Client: The target is a metallopeptidase family protein from Opitutaceae: MTLNDLRKIAAAEISATIAELSPPLRPHAERIPVLCHDHPSPEILGAEFEPDILGLFVGPAHGDSIGDEVGPPTQILLFLSNLWDYAEHDRETFLDEVHITYLHELGHYFGWDEDDLAERDLD

The starting binder is: SNNSAFDGGGDDEETQAQAIEMAREYVERTKSPLMKAHFAEATKLFDEYLAAKAAGESDEILEDLFDKSNKNHVDVQLLIAKQ

This is the structural model for those sequences.
Amino acid sequence: MTLNDLRKIAAAEISATIAELSPPLRPHAERIPVLCHDHPSPEILGAEFEPDILGLFVGPAHGDSIGDEVGPPTQILLFLSNLWDYAEHDRETFLDEVHITYLHELGHYFGWDEDDLAERDLD
Amino acid sequence: SNNSAFDGGGDDEETQAQAIEMAREYVERTKSPLMKAHFAEATKLFDEYLAAKAAGESDEILEDLFDKSNKNHVDVQLLIAKQ
């Protein structure tokens, strides 16, 4: 599986996951870009971060705007090589982990803390 | 009609373009030279990707340009996350 192969099947899984969201949640998810790449750049993360993170939520959560200032955009990152390795190179396990990781990061947008995520089996 | 039948990575190309445009104003206001450098490189490589696609370059070339653009924009997002 190349990075491009993984990107294509992950994009299809993310689209299916978004389509399954309840109507109040789906429009929010549809406006948040999901960027997929192989792994986080070690030179950016530094030695303090785990290089095998599966995904990341970046930017403000829902309702966190303060005043009229322009803040960073809300975006979700998925690290496909890390997800593939976590899935032990099994396609069905990889797609399940893409689904779970995407919802975990999207949960941060909705203000779900780690206990909320664990109760939803998104940890 | 609609030219979405061709896309070097389908929804990935549209997503990359959207992600770049959503970040542009924020990056222009930042004081981080590193973030500006990665954003400029991501944008330049994405423009090169679009030009190469229009010129009918090979899938290998298109994929390389897209991946490098994408890596640089992911680096922008990682830098934002560390703030």
């Amino acid at each position: 599986m190349t990075l491009n192969d993984l990107r294509k099947i992950a994009a299809a899984e993310i689209s299916a996951t978004i389509a399954e969201l309840s109507p109040p949640l789906r429009p929010h998810a549809e406006r948040i870009p999901v960027l997929c790449h192989d792994h986080p750049s070690p030179e950016i993360l530094g030695a303090e971060f785990e290089p095998d993170i599966l995904g990341l939520f970046v930017g403000p959560a829902h309702g966190d705007s303060i005043g009229d200032e322009v803040g960073p955009p809300t975006q979700i990152l998925l690290f496909l090589s890390n997800l593939w390795d976590y899935a032990e190179h099994d396609r069905e396990t990889f797609l399940d982990e893409v689904h779970i990781t995407y919802l975990h990061e999207l949960g941060h947008y909705f203000g779900w803390d780690e206990d909320d995520l664990a109760e939803r089996d998104l940890d | 009609s609609n030219n979405s039948a061709f896309d070097g990575g389908g929804d990935d190309e549209e997503t990359q373009a959207q992600a770049i445009e959503m970040a542009r104003e924020y990056v222009e206001r930042t004081k981080s030279p590193l973030m500006k450098a990665h954003f400029a490189e991501a944008t330049k490589l994405f423009d090169e990707y679009l030009a190469a696609k229009a010129a009918g370059e090979s899938d290998e070339i298109l994929e390389d340009l897209f991946d490098k653009s994408n890596k640089n924009h992911v680096d922008v997002q990682l830098l934002i996350a560390k703030q």

Consultant: Every structure and outcome here is a computed prediction, not a laboratory measurement.

Client: The first trial is Q18R/D67N. Binder Q18 rests on target P33, and D67 forms a salt bridge with target R7.

Consultant: This is a predicted gain and becomes the running best. N67 and N70 both hydrogen-bond to target R7, while R18 only grazes the surface. Neutral partners seem adequate for that arginine, though neither mutation is tested alone.

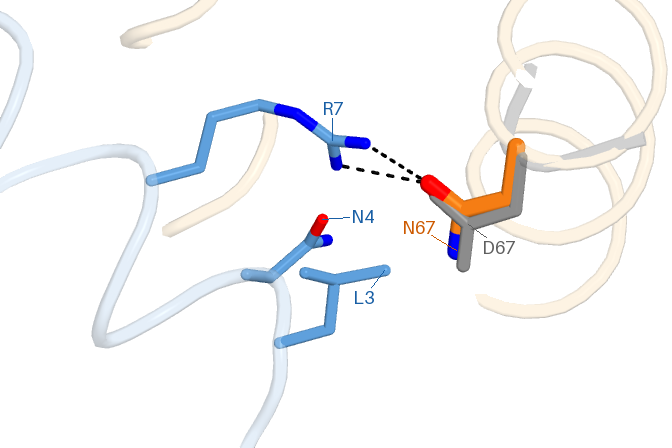
D67N near target L3, N4 and R7, with old side chains gray, new ones orange and target residues blue. Here and below, any dashes link polar atoms that lie close in one sampled model; the text goes by what most predictions agree on, which may be fewer bonds.

Client: Next is F6P/D12M/M22K/D75A. On the target, F6 brushes N4 and K8, D12 meets R7, M22 covers P33 and P73, and D75 hydrogen-bonds to S41.

Consultant: The predicted loss is large, with no reliable placement of the binder. Putting a charge against prolines or removing the serine's partner could each contribute.

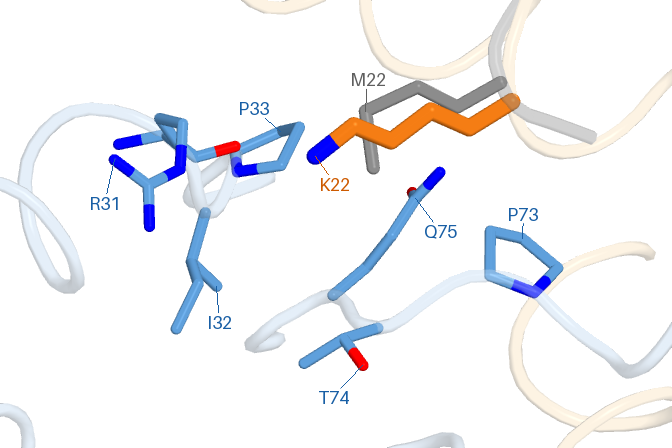
M22K overlaid on the earlier pose, near target P33 and P73.

Client: What about Y26L/L34I? Y26 lies against target V70, G71 and P72; L34 hardly reaches target I44.

Consultant: Expect a much weaker binder, without a convincing pose. Leucine may not replace tyrosine's broad face against that loop, although L34I could also matter.

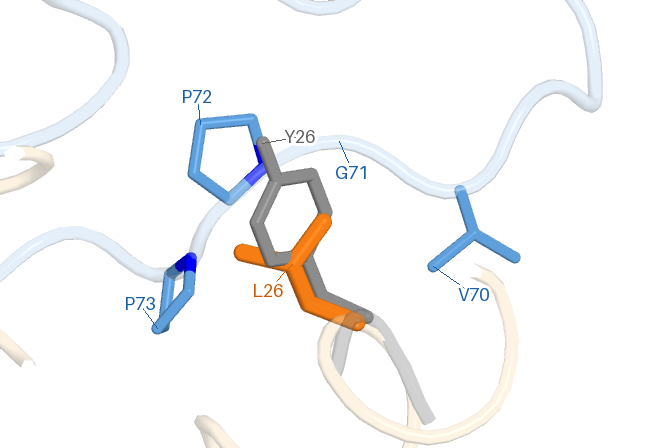
Y26L overlaid on the earlier pose, beside target V70, G71 and P72.

Client: And L79Y/K82I? Both original residues touch target I44, and K82 also bonds to its backbone and contacts target F49.

Consultant: The pose becomes uncertain, a large predicted loss. Isoleucine cannot supply lysine's side-chain hydrogen bond, and tyrosine may fit poorly.

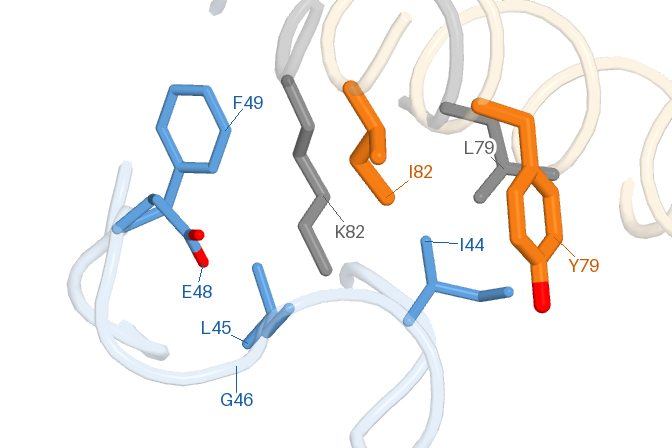
L79Y/K82I overlaid on the earlier pose, near target I44 and F49.

Client: D75S/L79Q changes two residues touching target I44. D75 also bonds to target S41, near the like-charged E43.

Consultant: Again the predicted loss is large, with no dependable pose. Any relief of charge repulsion may be outweighed by poorer coverage of target I44.

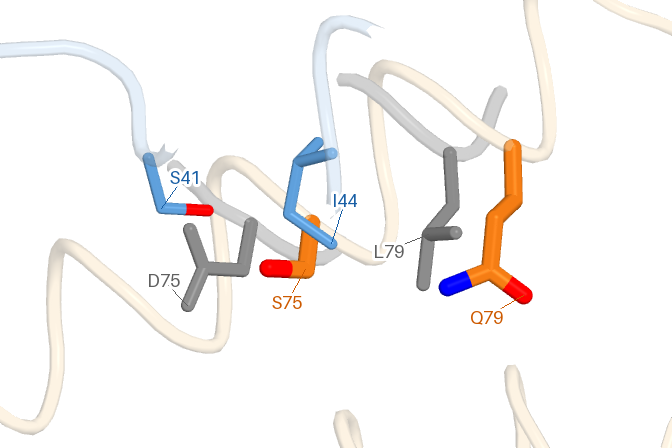
D75S/L79Q beside target S41 and I44.

Client: Now Y26G/F66Y/N70P/K82F. On the target, Y26 covers V70 through P72, F66 meets R7, N70 bonds to R7, H37 and the C36 backbone, and K82 holds I44.

Consultant: This is expected to be a far weaker binder, with no settled placement. Glycine and proline both tend to destabilize helices, and several contacting side chains disappear together.

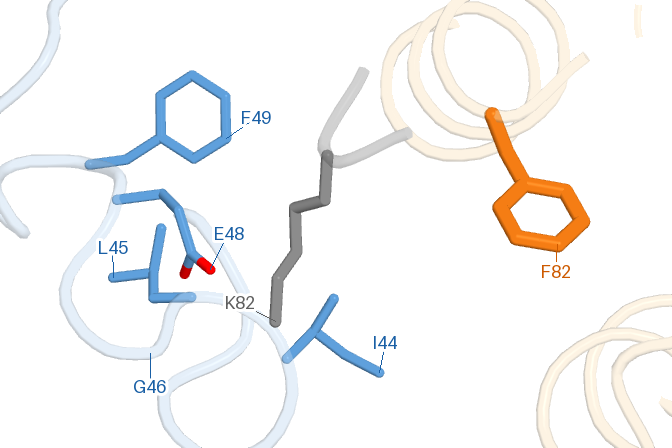
K82F overlaid on the earlier pose, near target I44 and F49.

Client: How does F6V/A19L fare? F6 skims target N4 and K8. A19 sits against target P33 and L35, its backbone bonding to target Q75.

Consultant: It brings a large predicted loss. V6 makes no lasting contact, while L19 touches the same neighbors as alanine but loses the hydrogen bond. Its bulk may displace the first helix.

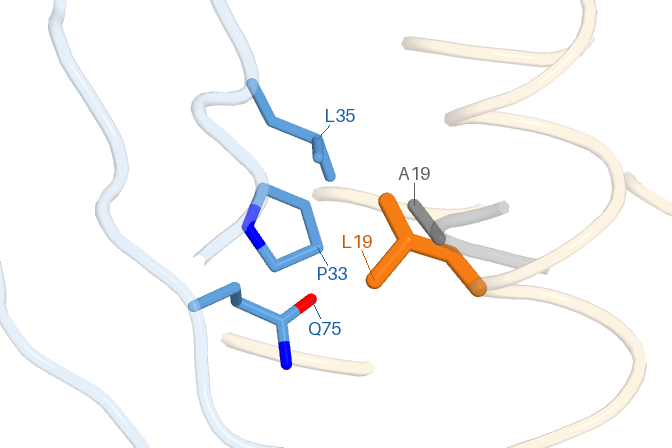
A19L against target P33, L35 and Q75.

Client: Consider A23S/V74I. A23 touches target P73, while V74 barely reaches target L35, H37, L77 and F79.

Consultant: The pair is expected to be a stronger binder and becomes the running best. I74 settles against target L35, H37 and L77, and binder S23 and H73 both hydrogen-bond to target Q75. Fuller packing and better polar pairing may both help.

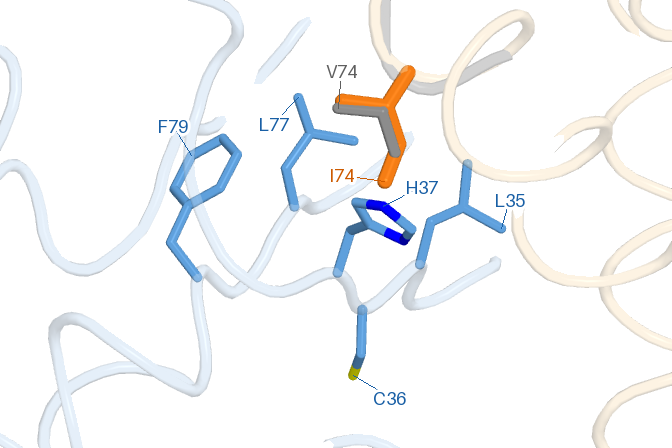
V74I among target L35, H37, L77 and F79.

Client: Then comes E25R/I74F. E25 touches target V70, and I74 occupies that strand surface.

Consultant: A large predicted loss follows, and the placement is unreliable. A rigid ring may not fit where isoleucine does, though the charge reversal could also be responsible.

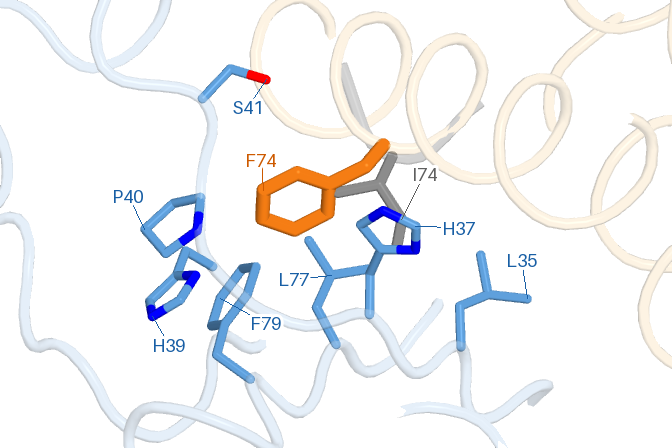
I74F overlaid on the earlier pose, near target L35, H37, L77 and F79.

Client: What of R18L/Y26F/N70S/K82H? On the target, R18 grazes E30 through P33, Y26 covers V70 through P72, N70 bonds to R7 and H37, and K82 bonds to the I44 backbone.

Consultant: No credible pose emerges, and the predicted loss is large. Serine and histidine may be too short to preserve those bonds, but the cause cannot be singled out.

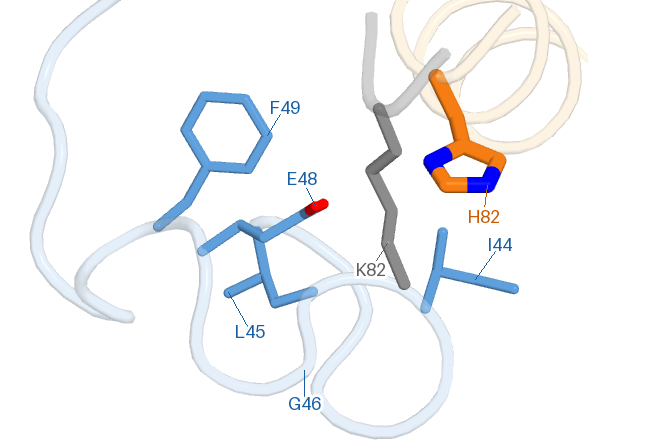
K82H overlaid on the earlier pose, near target I44, E48 and F49.

Client: Next, A19V/M22I/N67W/K71N. A19 and M22 share target P33, N67 bonds to target R7, and K71 touches target H37 and bonds to target S41.

Consultant: It is expected to bind far more weakly, with no trustworthy pose. Valine may crowd position 19, as leucine might have, while both third-helix mutations put hydrogen bonds at risk.

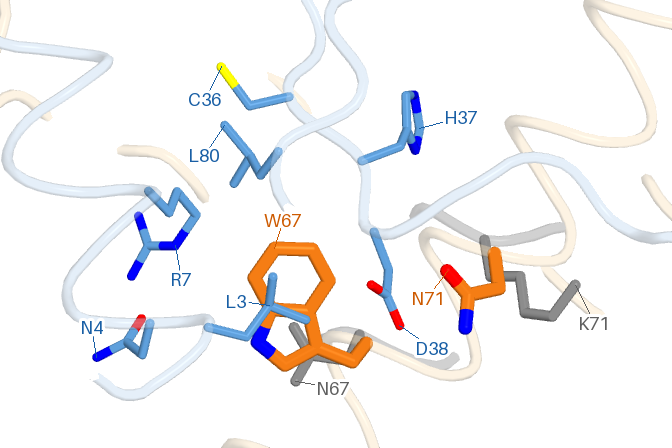
N67W/K71N near target N4, R7 and H37.

Client: And R29K/L78F? R29 touches target V70; L78 rests on target P40, I44 and L77.

Consultant: That is a predicted loss. K29 keeps its contact, and F78 additionally reaches target L45, F49, L56 and F79. However, binder A81 loses target F49 and K82 stops packing against target I44, so the ring may shift the helix end.

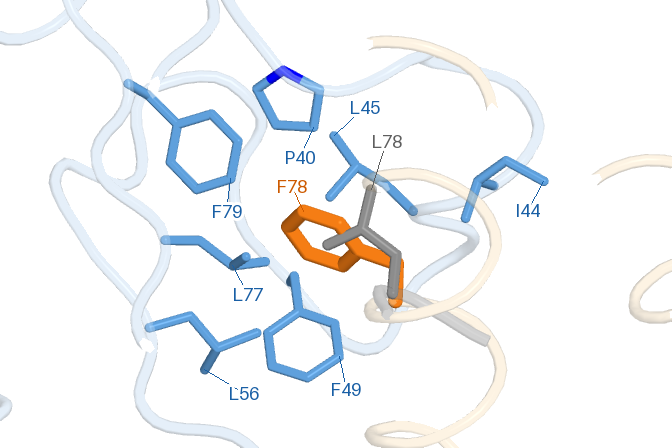
L78F among target P40, I44, F49 and L56.

Client: Now D12Q/M22Q/H38K/Q77M. On the target, D12 brushes R7, M22 covers P33 and P73, H38 grazes I44, and Q77 meets V58, Q75 and L77.

Consultant: A predicted gain makes this the running best. Q12 lies against target R7, Q22 bonds to the target's R31 backbone, and K38 stays peripheral. M77 keeps glutamine's neighbors and adds target P73. Methionine plausibly suits this largely nonpolar patch, though its share is unknown.

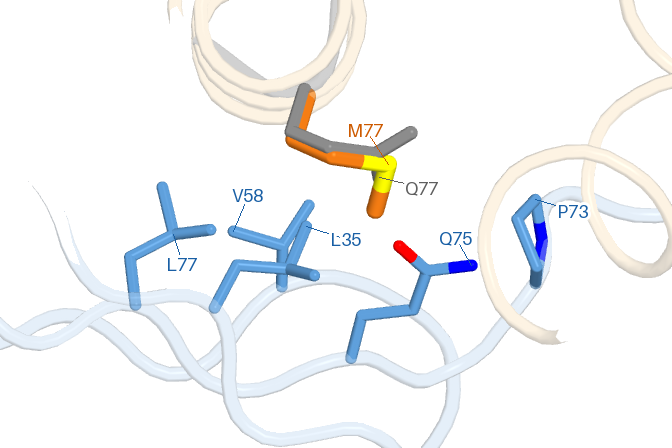
Q77M against target V58, P73, Q75 and L77.

Client: What about G9R/Q22S? G9 hovers near target N4, R7, K8 and A11; Q22 has that backbone bond and touches target P33.

Consultant: The prediction is essentially unchanged, so the running best stays. R9 finds no steady partner, and S22 bonds to target Q75 instead, perhaps an even exchange.

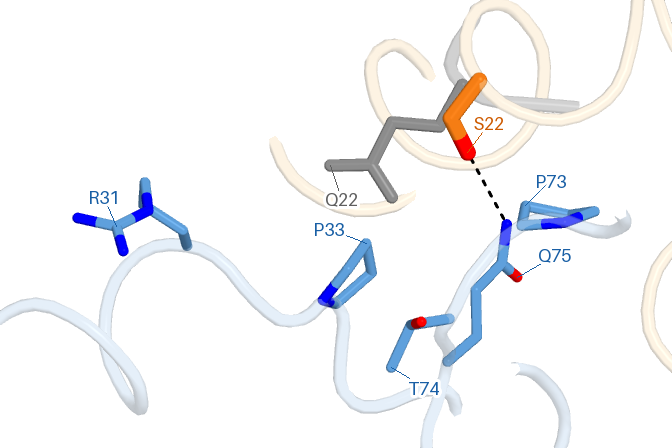
Q22S near target R31, P33 and Q75.

Client: Q22W/I74H also replaces Q22, along with the isoleucine touching target L35, H37, L77 and F79.

Consultant: Expect a weaker binder. W22 spreads over target R31, P33, P73 and T74 but loses the hydrogen bond, while H74 gains one to the target's L35 backbone. Burying polar histidine among nonpolar side chains may cost more than these contacts return.

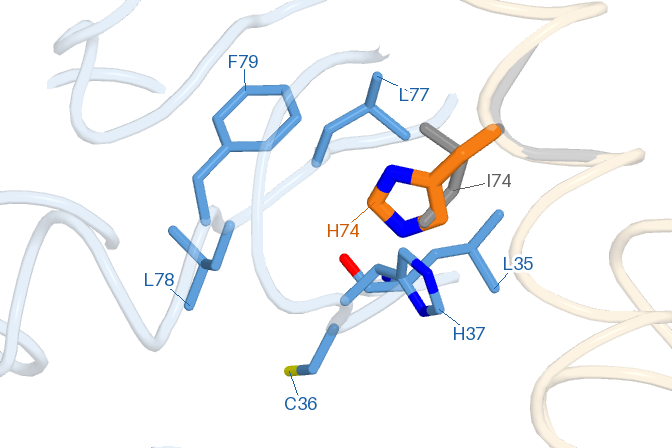
I74H among target L35, C36, H37 and F79.

Client: Then A19Q/Q22Y/N67S/D75K. The original residues hydrogen-bond to target Q75, R31, R7 and S41, respectively.

Consultant: The predicted loss is large, leaving the pose unresolved. Larger residues could crowd the first helix against the target, and lysine cannot accept a hydrogen bond as aspartate can.

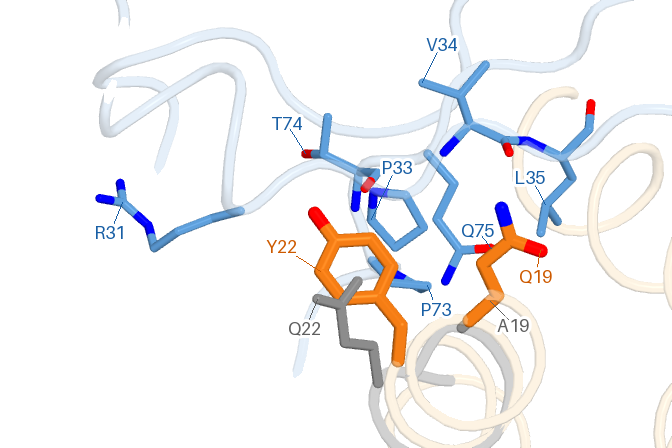
A19Q/Q22Y overlaid on the earlier pose, near target P33, L35 and Q75.

Client: And G9V/N70M? G9 scarcely touches the target's first helix, while N70 bonds to target R7 and H37.

Consultant: Predicted binding is about the same, and neither mutation is kept. V9 has no stable contact, and M70 lies against target L35 and H37. That packing may offset the lost hydrogen bonds, including binder H73's to target Q75.

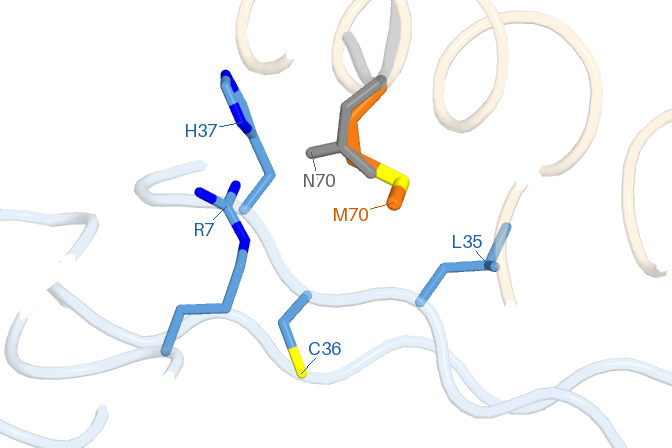
N70M near target R7, L35 and H37.

Client: Which design is best overall?

Consultant: The one combining Q18R/D67N, A23S/V74I and D12Q/M22Q/H38K/Q77M. It is expected to be a much stronger binder than the start, with a confidently modelled interface.

Its sequence is: SNNSAFDGGGDQEETQARAIEQSREYVERTKSPLMKAKFAEATKLFDEYLAAKAAGESDEILEDLFNKSNKNHIDVMLLIAKQ

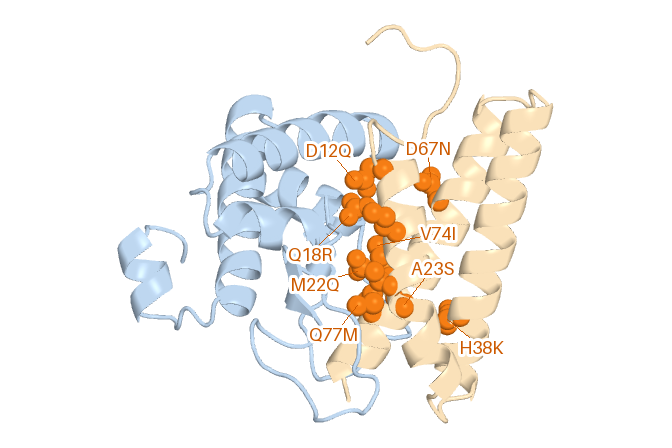
The final complex, with the target pale blue, the binder pale orange and changed side chains as orange spheres.

Client: What does this target want from a binder?

Consultant: The predictions favor moderately sized nonpolar side chains on the binder's third helix: I74 and M77 against the strands around target L35, V58 and L77, with L78 and L79 on target I44. Polar residues flank them, N67 bonding to target R7, K71 and D75 to target S41, and K82 to the target's I44 backbone. Position 70 appears to accept asparagine or methionine.

On the first helix, they favor small A19 against target P33, S23 bonding to target Q75, glutamine or serine at 22, and Y26 on the target's V70 to P73 loop.

They disfavor enlarging position 19, rings at 22, 74 or 78, and replacing Y26, D75 or K82. Each of those changes comes with other mutations, so the individual lessons remain inferences. Additional contacts alone do not ensure a predicted gain.